Researcher: The target is a bacterial bleomycin resistance protein: MDEHLAPVLRVADADASARWYERLGFVKHWEHRFAPGMPRYVGIARGGMHLHLSEHTGDARPGTLVYLCVRDVDAMAAACGIGEIDDMEWGRDFEVTDPDGNRLRVGTPKTAVTN

The starting binder is a nanobody: EVQLVESGGGLVQPGGSLRLSCAASGRTYSINAMAWYRQAPGKGRELVAGILNGRLTDYADSVKGRFTISRDNAKNTLYLQMNSLRPEDTAVYYCVAIEPFTSEDPSPTSDEIEYWGQGTLVTVSS

A model of the two together, with the target as the first chain:
Amino acid sequence: MDEHLAPVLRVADADASARWYERLGFVKHWEHRFAPGMPRYVGIARGGMHLHLSEHTGDARPGTLVYLCVRDVDAMAAACGIGEIDDMEWGRDFEVTDPDGNRLRVGTPKTAVTN
Amino acid sequence: EVQLVESGGGLVQPGGSLRLSCAASGRTYSINAMAWYRQAPGKGRELVAGILNGRLTDYADSVKGRFTISRDNAKNTLYLQMNSLRPEDTAVYYCVAIEPFTSEDPSPTSDEIEYWGQGTLVTVSS
Repeated sequence: MDEHLAPVLRVADADASARWYERLGFVKHWEHRFAPGMPRYVGIARGGMHLHLSEHTGDARPGTLVYLCVRDVDAMAAACGIGEIDDMEWGRDFEVTDPDGNRLRVGTPKTAVTN
Repeated sequence: EVQLVESGGGLVQPGGSLRLSCAASGRTYSINAMAWYRQAPGKGRELVAGILNGRLTDYADSVKGRFTISRDNAKNTLYLQMNSLRPEDTAVYYCVAIEPFTSEDPSPTSDEIEYWGQGTLVTVSS
């Protein structure tokens, strides 16, 4: 297994959240629930970018901020309906908020010369 | 490739206590969820308690406040402490270890591999 980072996000409805994250190119890879009516815990990924969606109270804190470094911020902004990208010396990014208040900043760094 | 052996069942009077143990062996490093299920005579299996990532616990409403699930990762052993037992708790209790199916392809539904023990009988009788 390749090592990776998987931030855990607090969500109210992991199925709805997994669908919302499709706009950022994430797809559901697995889910766990012990029985109907119990909290879900869901793994989603886009390539090497992994997130966990937890319906458990007392697990992840609500309102988490995650920065996603991506190759094409313009394509992702368009997919999210974002018209304005912040253009800084070190990169270009935008921010969206998921249905549960988790904040995703999505950015493309400028070339190594401008890094 | 995971083997589960339950122990600790028996006959107990109402109000009594029992502690169930489940020893896990084999390829256990990928097991991130474990649970106790039970099956009363003539009924289907039902969740009693589950523990995810060694820390997140879920309980059926009927056992909240009376049962406690815990896991000793060093010993690969799952426990169920059962207090204030009632005749309705009479059942065969099964230990379950769950390995999430993680593949390159997305799986929208049942994507877990479950390993079940053979069960231990708990009888609560006055």

Where do they meet?

Modeller: On target strands carrying Trp30, His32 and Tyr41, and loops carrying Phe34, Met38 and His56. Target Phe34 is surrounded by residues from all three binder CDR loops and the framework. Numbering is sequential along each chain, not an antibody scheme. All structures and binding outcomes here are computed, not measured.

Researcher: What does G50N/D111R do to the binder?

Modeller: Gly50 in CDR2 grazes target Phe34; Asp111 in CDR3 has no steady contact. Predicted binding is far weaker, with no reliable pose to explain why. The start remains the parent, the design being mutated.

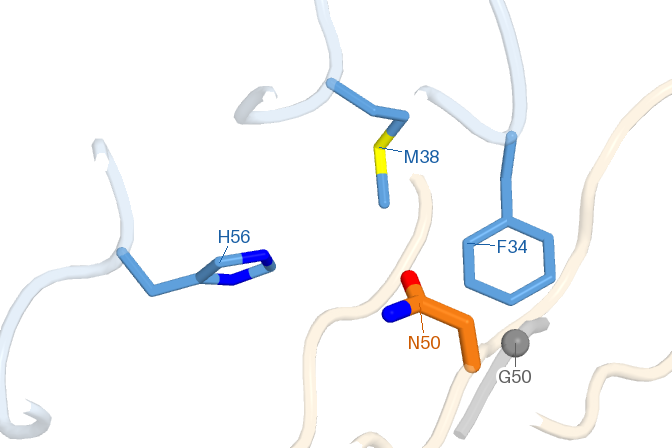
G50N near target Phe34, Met38 and His56, with the old residue gray, the new orange and the target blue. Only one of the repeated predictions is pictured each time, with dashes for its possible hydrogen bonds; the text goes by what most predictions agree on, which may be fewer bonds.

Researcher: And G50L/P108D/D111R?

Modeller: Besides those two positions, this changes CDR3's Pro108, which brushes target Lys28. Again predicted binding is far weaker and the pose uncertain. Position 50 may lack room, though both variants also share D111R.

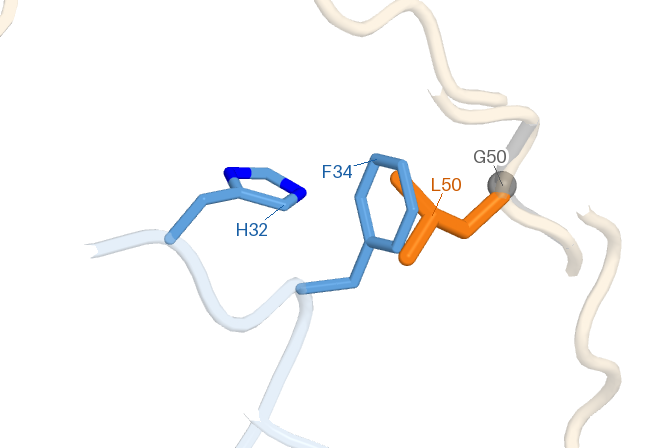
G50L overlaid on the parent's pose, beside target His32 and Phe34.

Researcher: What about L56S/P106Y/P108K?

Modeller: Leu56 in CDR2 rests against target Tyr41, His56 and Asp59; the prolines skim target His29 and Lys28. Predicted binding weakens. No dependable pose emerges, so lost leucine packing is only a guess.

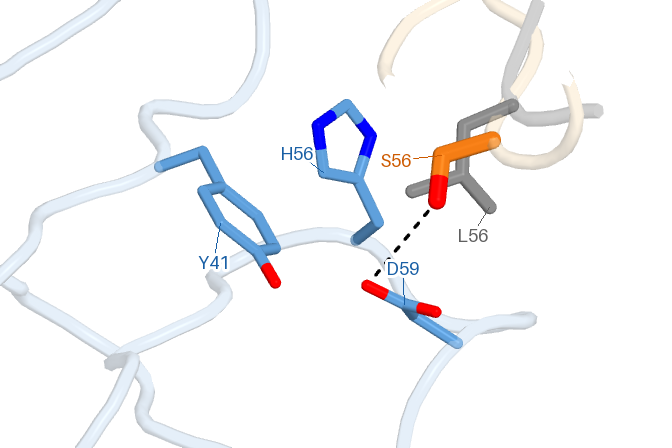
L56S beside target Tyr41, His56 and Asp59.

Researcher: How does L56I/D111P/E112P fare?

Modeller: Alongside Leu56 and Asp111, it replaces CDR3's Glu112, which hydrogen-bonds to target His32. Predicted binding is weaker. Ile56 misses target Tyr41, and Pro112 loses the hydrogen bond. Binder Leu52 also leaves target His32, although binder Pro100 gains target Trp30. Any of these losses could matter.

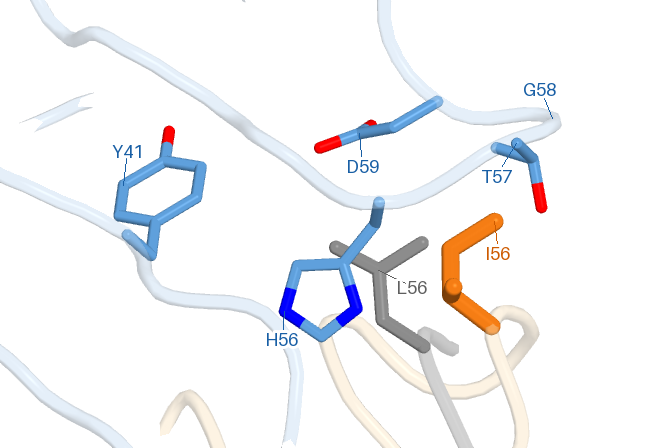
L56I with target Tyr41, His56 and Asp59.

Researcher: And D58V/P108Y/T109V?

Modeller: Asp58 in CDR2 contacts target Phe34, Met38 and Pro39 and hydrogen-bonds to target His56. Binder Pro108 and Thr109 make little or no contact. Predicted binding is stronger, and this becomes the parent. Val58 keeps the packing without the bond, Tyr108 has no steady partner, and Val109 grazes target His29. These contacts don't explain the gain.

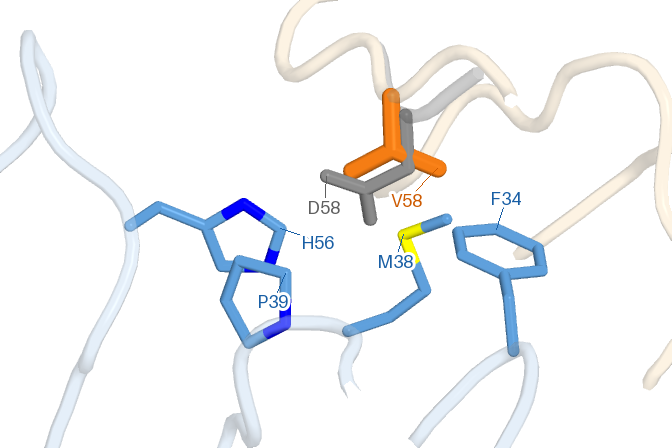
D58V among target Phe34, Met38, Pro39 and His56.

Researcher: What happens with G50L/F101W/E104T?

Modeller: Gly50 lies by target Phe34, while Phe101, in CDR3 with Glu104, leans on target Trp30. Predicted binding is much weaker, without a trustworthy pose. Crowding at position 50 is again plausible, but not isolated.

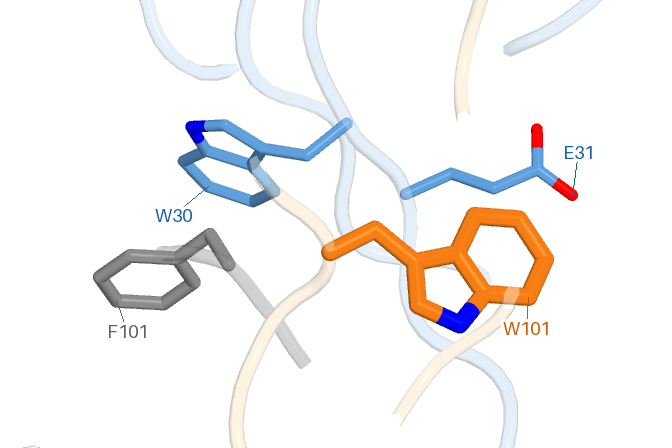
F101W overlaid on the parent's pose, near target Trp30 and Glu31.

Researcher: And A35D/S107L?

Modeller: Binder Ala35 in CDR1 touches target Phe34; Ser107 in CDR3 has no lasting contact. The result is weaker predicted binding. Asp35 still meets target Phe34, but binder Tyr37 loses its hydrogen bond to that residue's backbone, and nearby packing thins. A charge probably suits this hydrophobic pocket poorly.

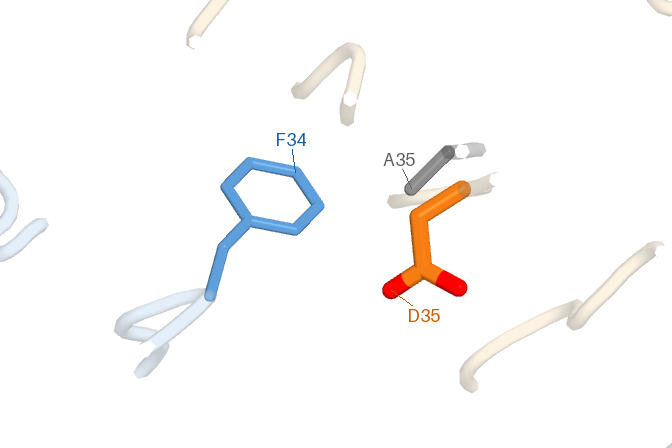
Binder A35D beside target Phe34.

Researcher: What about P100I/F101L?

Modeller: In CDR3, Pro100 lightly touches target Trp30, Glu31 and His32, and Phe101 rests on that tryptophan. Predicted binding strengthens, and both mutations carry forward. Ile100 packs against target Trp30 and His32, while Leu101 makes only light contact. Binder Ser103 gains a backbone-to-backbone hydrogen bond with target His29, and binder Thr102 and Tyr108 add packing. Together the mutations may settle the loop along the target strand.

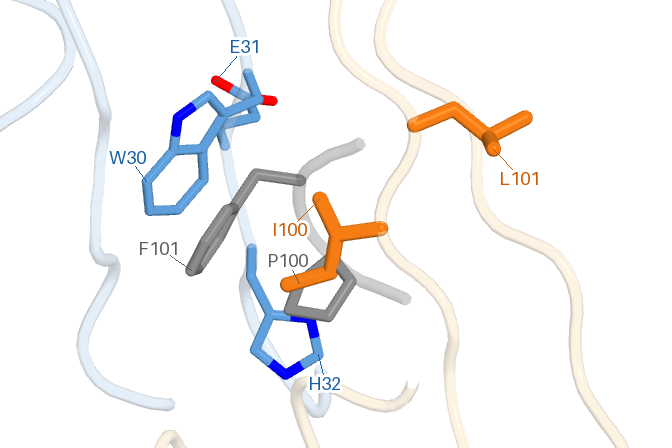
P100I/F101L with target Trp30, Glu31 and His32.

Researcher: And N53F/V58D/Y108E?

Modeller: Asn53 in CDR2 grazes target Tyr41, and Val58 contacts target Phe34, Met38 and Pro39. Tyr108 now lies along target Lys28 through Glu31, hydrogen-bonding to the latter's backbone. Predicted binding is stronger, making this the parent. Phe53 spans target Trp30 and Tyr41, Asp58 regains its bond to target His56, and Glu108 has no steady contact. The aromatic packing and restored bond plausibly outweigh the lost tyrosine contacts.

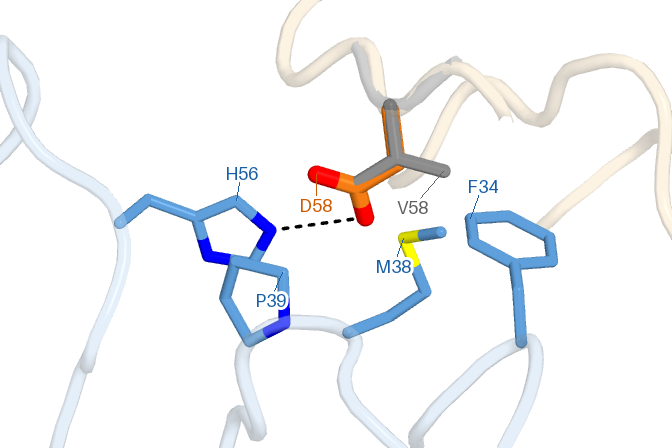
V58D among target Phe34, Met38, Pro39 and His56.

Researcher: How does F53L/T102E/E112P compare?

Modeller: Phe53 bridges those two rings, Thr102 touches target His29, and Glu112 bonds to target His32. Predicted binding comes out weaker. Leu53 retains only target Tyr41, Glu102 shifts to target Trp30, and binder Pro112 and Ile98 lose target His32. Either the missing ring or the lost histidine contacts could be responsible.

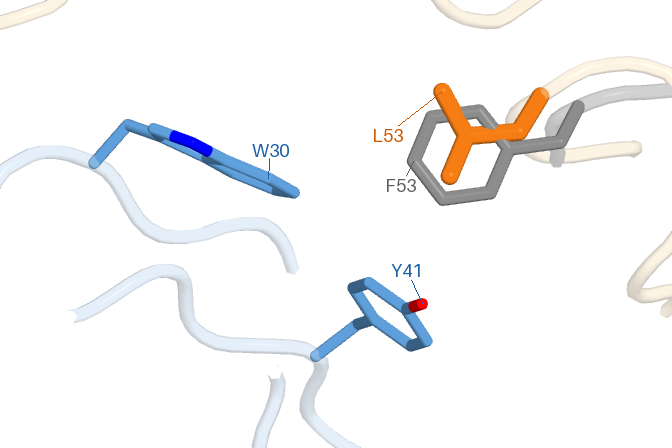
F53L beside target Trp30 and Tyr41.

Researcher: And L52F/D58R/S103T?

Modeller: Leu52 in CDR2 sits among target His32, Phe34 and Tyr41; Asp58 and Ser103 bond to target His56 and His29, respectively. Predicted binding is far weaker. Phe52 adds target Trp30, and both bonding partners are retained, but Arg58 leaves target Phe34 and Met38 and bonds to target Thr57's backbone. The larger side chains may distort the fit.

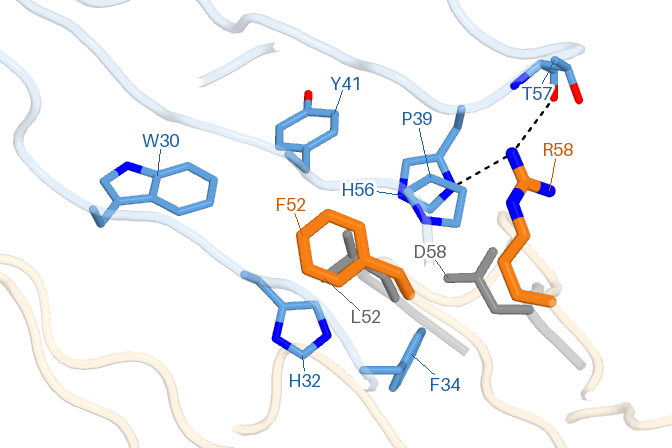
D58R/L52F with target Trp30, Phe34, His56 and Thr57.

Researcher: What does L56H/I98F do?

Modeller: Leu56 contacts target Tyr41, His56 and Asp59; Ile98 in CDR3 contacts target His32 and Phe34. This variant has weaker predicted binding. The binder's new histidine bonds to target Asp59 but misses target Tyr41, as isoleucine did. Phe98 keeps its partners, yet binder Ile100 loses target His32, and the backbone bond to target His29 passes from binder Ser103 to Ser110. Lost tyrosine packing or a shifted CDR3 could explain it.

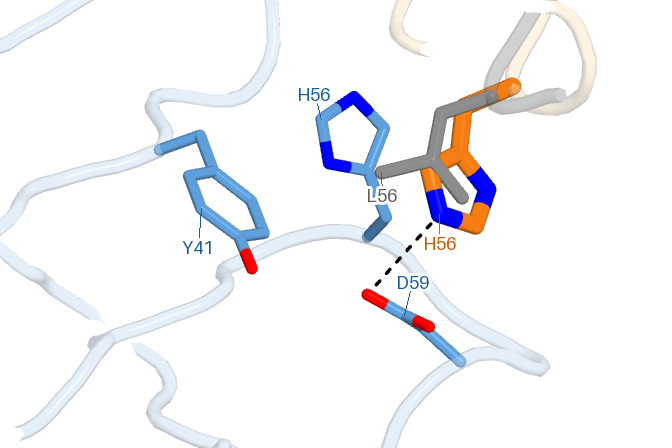
L56H near target Tyr41, His56 and Asp59.

Researcher: And G50W/T102A/S103L?

Modeller: Gly50 brushes target Phe34, while Thr102 and Ser103 engage target His29. Predicted binding is much weaker. Ala102 makes little contact, while Leu103 keeps the backbone bond and adds packing. Trp50 reaches target Phe34 and Met38, but binder Asp58 loses target Phe34 and Pro39, and binder Leu47 loses target Ala35. Bulk at position 50 probably displaces that target loop.

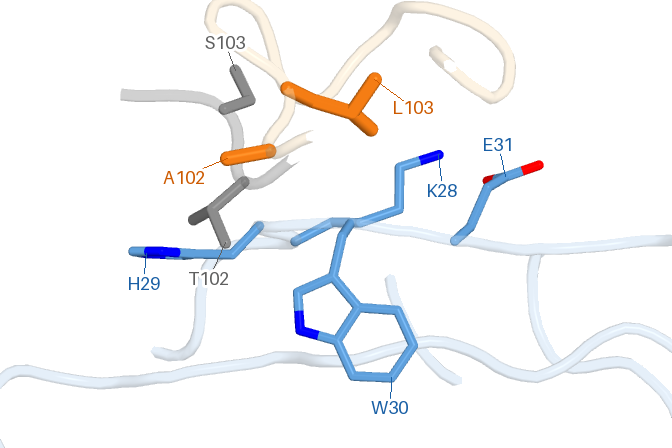
S103L/T102A along target Lys28, His29, Trp30 and Glu31.

Researcher: What about T102E/E112P alone?

Modeller: Thr102 touches target His29, and Glu112 bonds to target His32. Predicted binding is essentially unchanged, so the parent stays. Glu102 again moves to target Trp30, and the hydrogen bond disappears. Since this pair is tolerated, F53L likely caused the earlier decline.

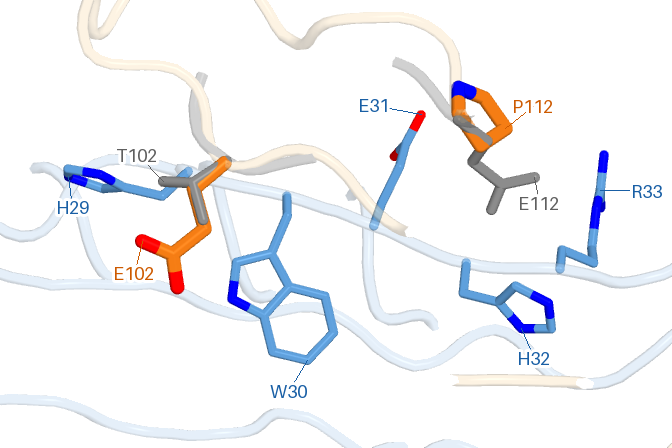
T102E/E112P along target His29 through Arg33.

Researcher: And L52W/S110A?

Modeller: Leu52 contacts target His32, Phe34 and Tyr41. Ser110 in CDR3 touches target Trp30 and bonds to target Glu31's backbone. Predicted binding becomes far weaker. Trp52 reaches target Trp30 while binder Phe53 loses it, and Ala110 lacks the bonding hydroxyl. Crowding would fit both aromatic replacements at 52, though neither appears alone.

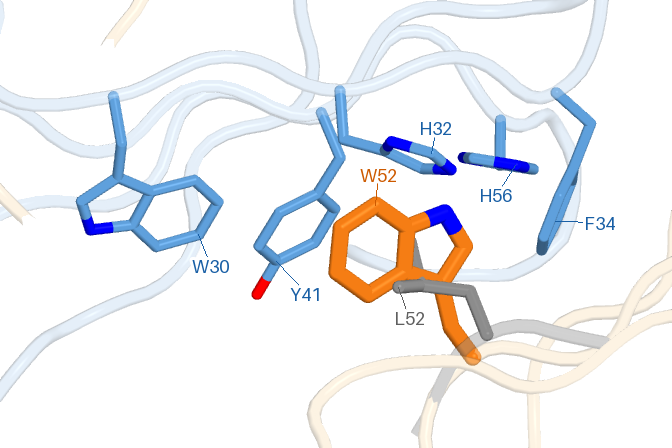
L52W among target Trp30, His32, Phe34 and Tyr41.

Researcher: Which design is best overall?

Modeller: The one carrying N53F/P100I/F101L/P108E/T109V, with far stronger predicted binding than the start: EVQLVESGGGLVQPGGSLRLSCAASGRTYSINAMAWYRQAPGKGRELVAGILFGRLTDYADSVKGRFTISRDNAKNTLYLQMNSLRPEDTAVYYCVAIEILTSEDPSEVSDEIEYWGQGTLVTVSS

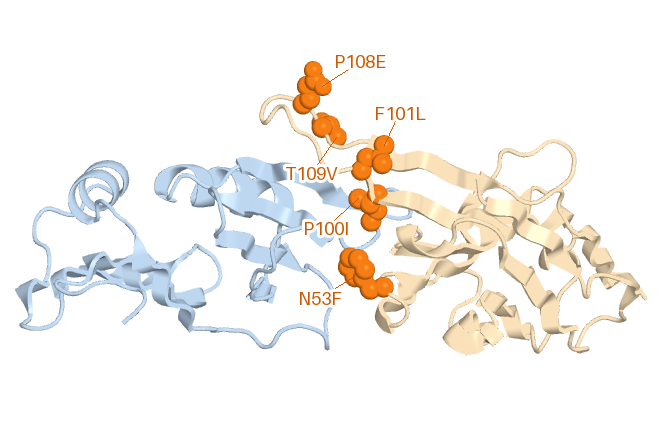
The final complex, with the target pale blue, the binder pale orange and side chains differing from the start as orange spheres.

Researcher: What does this target want from a binder?

Modeller: The predictions favor a snug, nonpolar pocket for target Phe34: small binder residues at Ala33, Ala35 and Gly50, aliphatic walls from Leu47, Leu52 and Ile98, and a hydrogen bond from binder Tyr37. They favor covering target Trp30, His32 and Tyr41 with the binder's aromatic Phe53 and aliphatic Leu56 and Ile100. Binder Ser103 and Ser110 bond to the target strand's backbone, and binder Asp58 to target His56, although valine at 58 also appears in an improved variant.

Binder positions 102 and 112 tolerate change together. Most other evidence comes from combined mutations, but it argues against enlarging Gly50, charging position 35, placing aromatics at 52 or arginine at 58, and giving up Phe53 or Leu56.